Student: The target is the inhibitor I9 domain-containing protein from Cannabis sativa: MAMADENSSSSSIHIIYTEQPPNNEEPKAYHIGILASVLGSEAAAKEALAYSYTNSASGFSAKLTPQQVALLSKDPRVLQVLPNRKMELHSGKNKAIGMLH

The starting design is a 78-residue minibinder: SRRIIRRLKRLSRELLRRMSPSEKLQREIVRRFLEKLESGDYSDDLIQEMFFVLDYPVQKFPDLEKEFEEIFKEWLSQ

Predicted starting complex, target first:
Amino acid sequence: MAMADENSSSSSIHIIYTEQPPNNEEPKAYHIGILASVLGSEAAAKEALAYSYTNSASGFSAKLTPQQVALLSKDPRVLQVLPNRKMELHSGKNKAIGMLH
Amino acid sequence: SRRIIRRLKRLSRELLRRMSPSEKLQREIVRRFLEKLESGDYSDDLIQEMFFVLDYPVQKFPDLEKEFEEIFKEWLSQ
């Protein structure tokens, strides 16, 4: 993997699958902790987190640069990192769900 | 919404039939969604999660991808 130039990359949504949270840790807090480890703070992680998956597998989607993806891919808690290729699909429903609340 | 659930079940079953055995994590994810749909143990949160998560495995099968998009459009319109 080539080291990406931070100045040449924009962030985009990725899907990250993780191991199950240990000791019944709250899933969203677990996901924020993993994300914070590559973003540098919990505040940045909360802002980058798009969705936390808890129903079928442990994972989350988040806005990440290629460099951050590379770092997450090396994290032993991370099982798979996938690019989100249907941004309109995810963006449209996220907006609709937000309006319902 | 019963129609959406029926279509998602059918899609999930076909995904499992077609997906490579080597895709263990993705197959397990689809299997767990199908179990929840079949048992009736699902919510809007589960359905939303399916639309985020199944995008990856459906892309391997153009006909299933088309059905997935049609289901998503129907869900958004309700």

How does it sit?

Tutor: Binder helices 2 and 3 lie against target strand residues Y17, Y51 and Y53 and the loop from T54 to A57. Helix 4 reaches target R85, K86, L89 and K93. All structures and outcomes here are computed by comparing predicted interfaces, not measured.

Student: What about F72S, where the helix 4 phenylalanine rests on target L89?

Tutor: The step is computed to be neutral, and the start remains the current lead. Serine only grazes L89, suggesting the ring contributes little in this design.

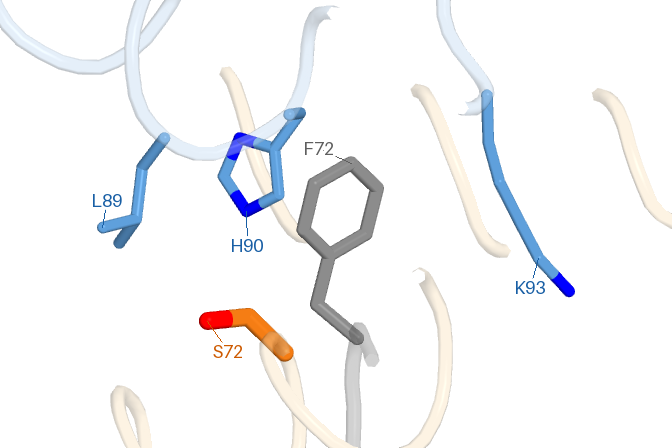
F72S near target L89, H90 and K93, with the old side chain gray, the new one orange and target residues blue. The close-ups each come from a single predicted structure, whose polar contacts are dashed; the text counts only contacts that most of the models share.

Student: And Q48G with L76Q? Q48 in helix 3 touches target Y51 and I97; L76 in helix 4 touches target K93.

Tutor: The pair makes no appreciable difference and is dropped. Glycine holds no contact, Q76 brushes target K95, and the pose shifts. Neither original side chain seems essential.

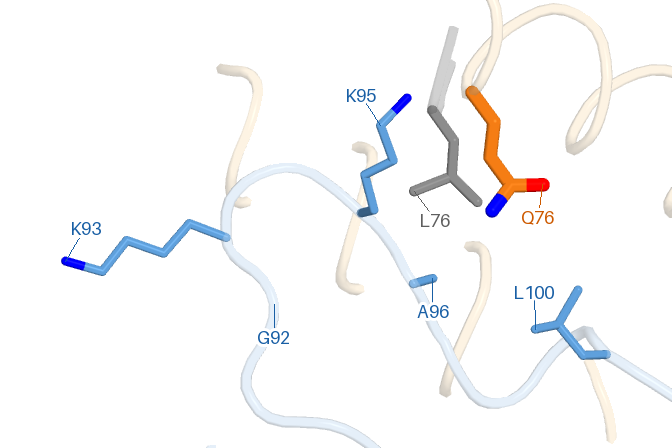
L76Q with target G92, K93 and K95.

Student: E69 in helix 4 forms a salt bridge with target K86. What does E69Q do?

Tutor: It comes out neutral and is not kept. Uncharged glutamine still lies against K86, so the bridge appears dispensable here.

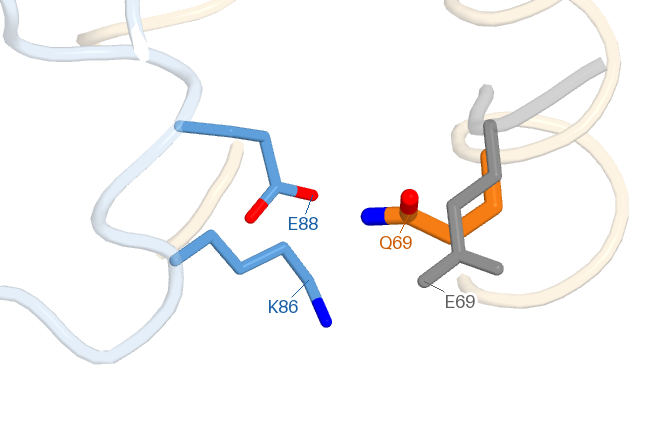
E69Q with target K86 and E88.

Student: What of V53L? This helix 3 valine sits against target Y17 and Y53.

Tutor: It is computed to be favorable and becomes the current lead. Leucine touches the same tyrosines, but the pose shifts: binder L25 gains target L79, while binder R32 and E49 lose hydrogen bonds to target S56. The longer side chain may fill the space beside the rings better.

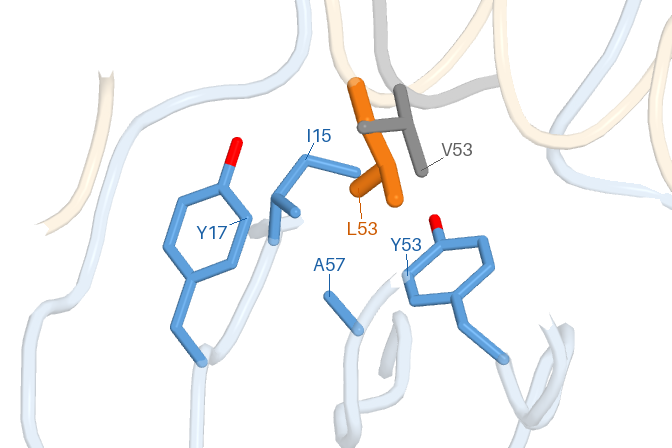
V53L with target I15, Y17 and Y53.

Student: E49V comes with Q59E, both in helix 3. E49 touches target Y53 and hydrogen-bonds to the T54 and N55 backbone and the N55 side chain. Q59 rests on target R85.

Tutor: Together they are computed to be strongly unfavorable, leaving no reliable placement for the binder. Valine cannot make the glutamate's hydrogen bonds, a plausible cause, but this step cannot separate the mutations.

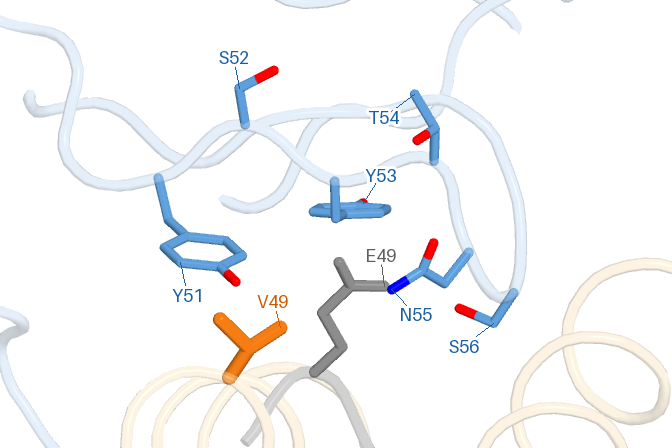
E49V with target Y53, T54, N55 and S56.

Student: What if L53R replaces the leucine beside target Y17 and Y53?

Tutor: The prediction is unfavorable, and the binder's position becomes uncertain. A long, charged side chain probably suits this aromatic patch poorly.

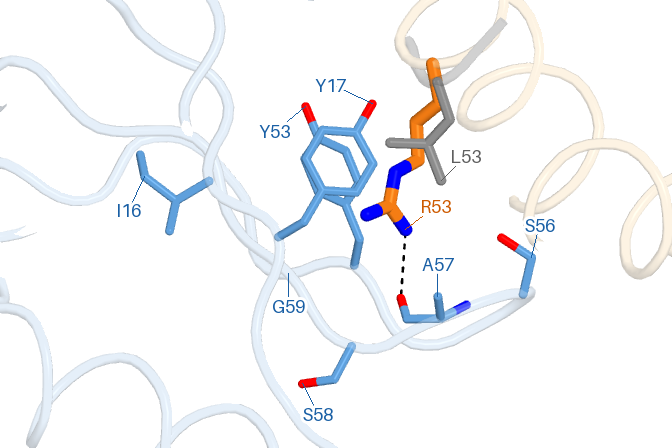
L53R with target Y17, Y53 and A57.

Student: And E49I alone, changing the glutamate that bonds to target T54 and N55?

Tutor: It is computed to be strongly unfavorable, with no trustworthy pose. So replacing E49 can cause a large loss by itself. The loop's backbone NH groups likely need an acceptor, which a carboxylate supplies and a hydrocarbon cannot.

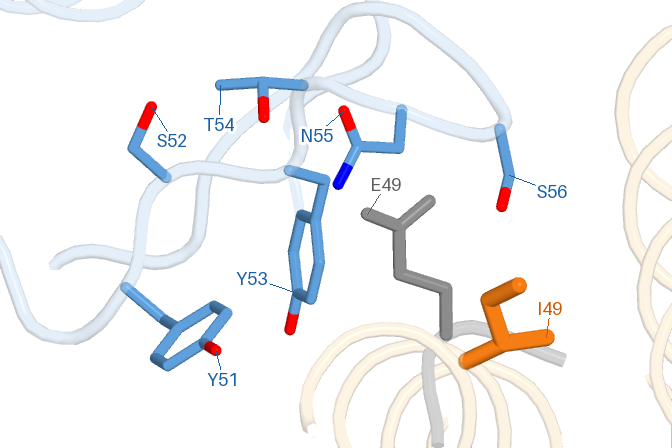
E49I with target Y53, T54, N55 and S56.

Student: L25 in helix 2 touches target Y17, L79 and Q80. How does L25M fare?

Tutor: It is about level with the current lead, which stays. Methionine keeps only L79 as the pose shifts. Binder Q26 loses its hydrogen bond to target Q80, while binder F52 and Y56 gain target I15 and Q80 respectively, so the changes may offset each other.

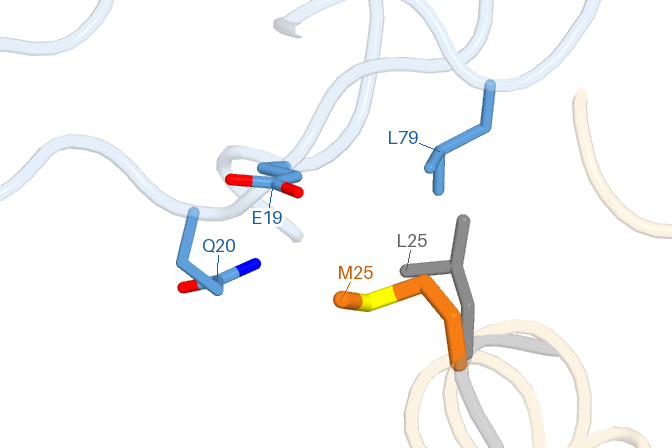
L25M with target E19, Q20 and L79, the old binder laid onto the new pose.

Student: What about Q48I, where glutamine now touches target Y51 and L89?

Tutor: This mutation is computed to be favorable and joins V53L in the current lead. Isoleucine meets target Y51, I97 and L100, and binder F52 also reaches I97. A nonpolar side chain plausibly suits these hydrophobic neighbors better than an amide.

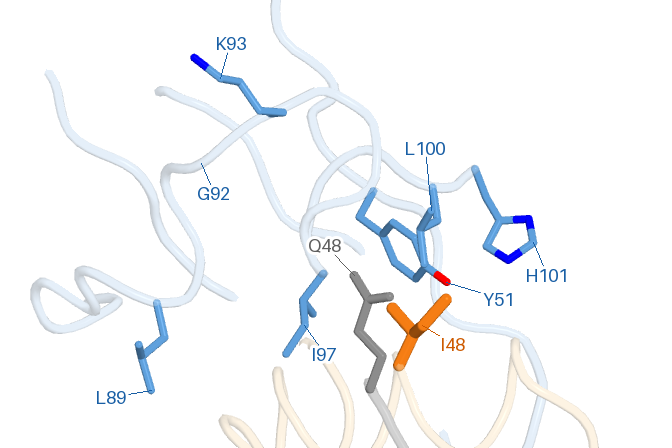
Q48I with target Y51, L89, I97 and L100.

Student: Take L53I with F72R. L53 now touches target I15, Y17 and Y53, and F72 touches target H90 and I97.

Tutor: The combination is unfavorable in the predictions. Isoleucine keeps the tyrosines but misses I15, arginine finds no stable partner, and binder F52 loses I97. Either mutation could account for the decline.

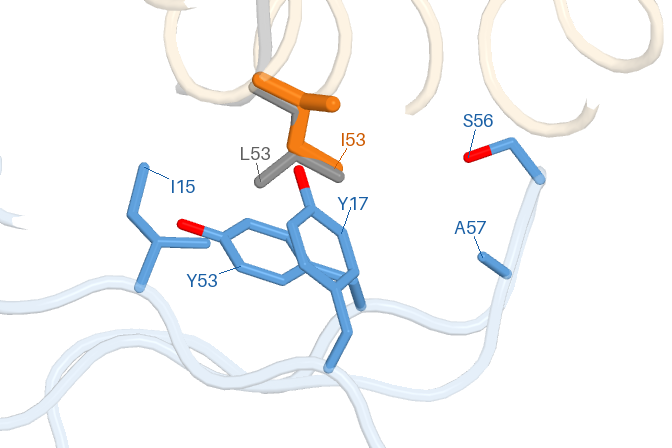
L53I with target I15, Y17 and Y53.

Student: And F72Y, adding a hydroxyl to the ring beside target H90 and I97?

Tutor: That step is computed to be unfavorable. Tyrosine lies against target K86 and L89 instead. Binder I48 loses target L100, F52 loses I97, and E49 loses a bond to the S56 backbone. In this setting, the hydroxyl may unsettle the hydrophobic cluster.

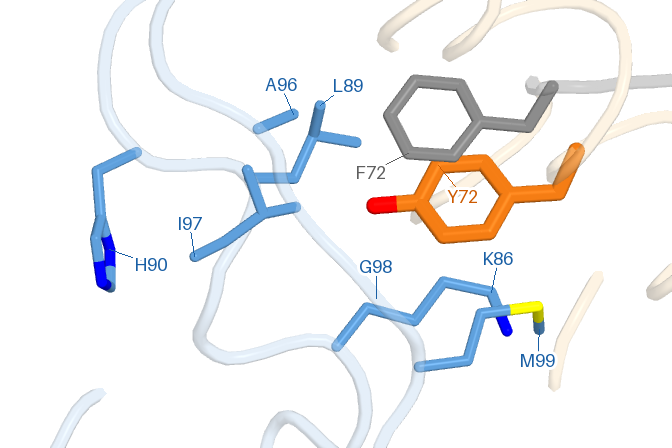
F72Y with target K86, L89, H90 and I97.

Student: How about L46V with E49R? L46 in helix 3 touches target N55, and E49 now bonds to the target backbone from T54 to A57.

Tutor: The computed effect is strongly unfavorable, and no dependable pose emerges. Arginine reverses the charge and offers donors where the loop seems to want acceptors, though L46V may contribute too.

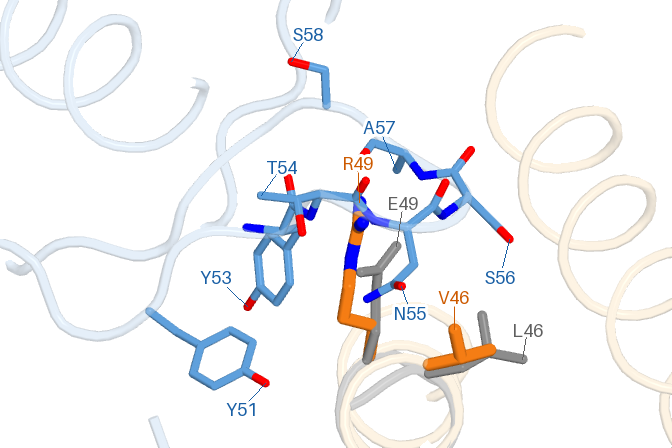
E49R and L46V with target T54, N55 and S56, the variant laid onto the earlier design's pose.

Student: What does E69Q do in the current lead, where E69 has no lasting target contact?

Tutor: It is computed to be neutral and is left out. Glutamine touches target L89, apparently to little effect.

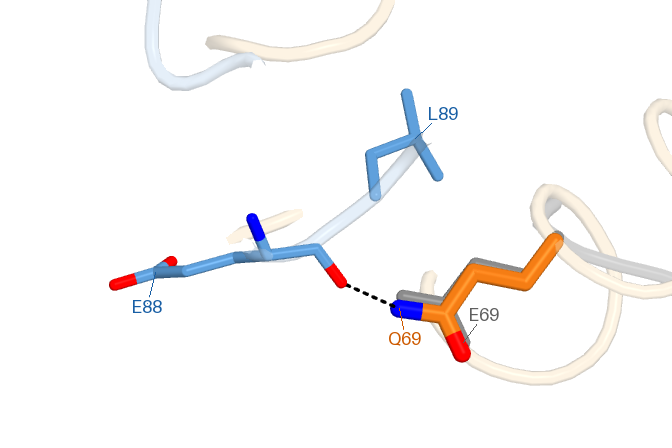
E69Q with target E88 and L89.

Student: And L53I by itself, at the contact with target I15, Y17 and Y53?

Tutor: It is computed to be unfavorable. I15 drops out again, despite new contacts from binder E49 to target S56 and binder F52 to target S61. Shape seems to matter: isoleucine, like valine, branches next to the backbone, whereas leucine carries its bulk farther out.

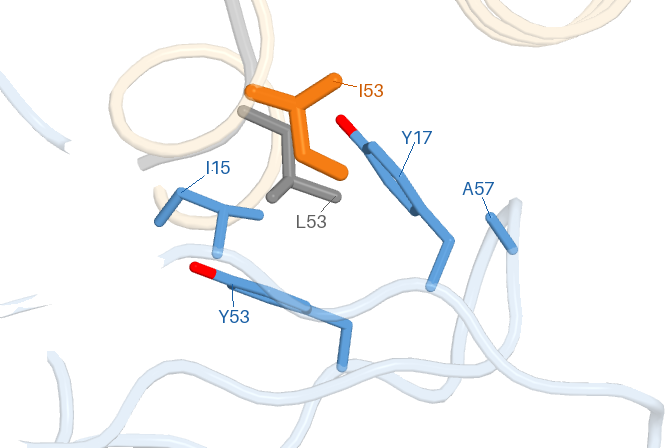
L53I with target I15, Y17, Y53 and A57.

Student: What happens with F52D and F72Y together? F52 in helix 3 touches target Y53 and I97, while F72 touches target H90 and I97.

Tutor: The pair is computed to be strongly favorable, and both enter the current lead. D52 hydrogen-bonds to the side chains of target Y53 and S91 and the backbone of H90 and S91. Y72 bonds to the H90 backbone and lies against H90 and K93. Binder F51 also gains a backbone hydrogen bond to H90.

A polar network seems to replace the hydrophobic contacts with I97. Since F72Y alone is unfavorable, the gain appears to need D52, but D52 is never tested without Y72.

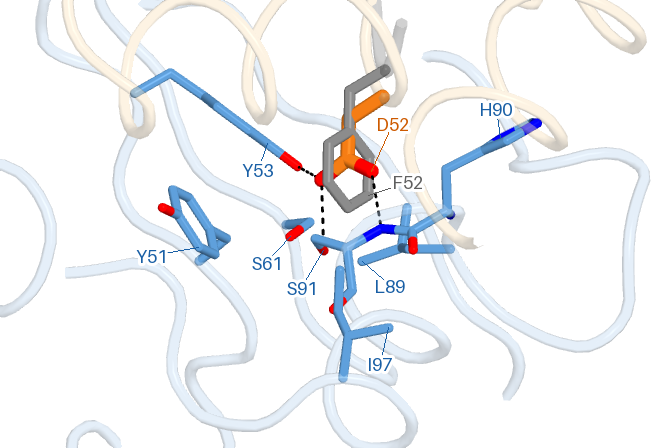
F52D with target Y53, L89, H90 and S91.

Student: And E49R with L53S? E49 bonds to the target loop from T54 to A57, and L53 touches target I15, Y17 and Y53.

Tutor: These are computed to be strongly unfavorable, and the model cannot place the binder with confidence. Losing the carboxylate and the leucine's bulk probably undermines both contacts, in unknown shares.

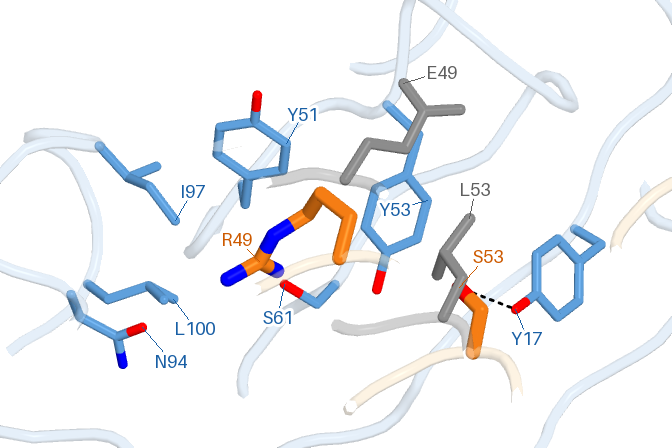
E49R and L53S with target Y17, Y51 and Y53.

Student: Which design is best overall?

Tutor: The one carrying Q48I, F52D, V53L and F72Y. It is predicted to be far more favorable than the start, with a confidently modelled interface: SRRIIRRLKRLSRELLRRMSPSEKLQREIVRRFLEKLESGDYSDDLIIEMFDLLDYPVQKFPDLEKEFEEIYKEWLSQ

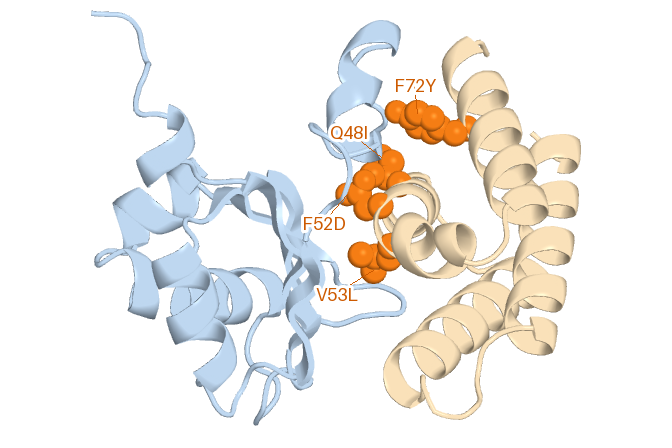
The whole final complex, with the target pale blue, the binder pale orange and side chains that differ from the start as orange spheres.

Student: So what does this target want from a binder?

Tutor: The predictions favor an interface centered on helix 3. They favor glutamate at 49, accepting hydrogen bonds from the target loop between T54 and A57, and leucine at 53, against target I15, Y17 and Y53. Nonpolar isoleucine suits 48, beside target Y51. Aspartate at 52 with tyrosine at 72 supplies hydrogen bonds around target H90 and S91. Positions 25 and 69 tolerate the conservative mutations tried.

They argue against replacing E49, against valine, isoleucine or arginine at 53, and against tyrosine at 72 while 52 is still phenylalanine.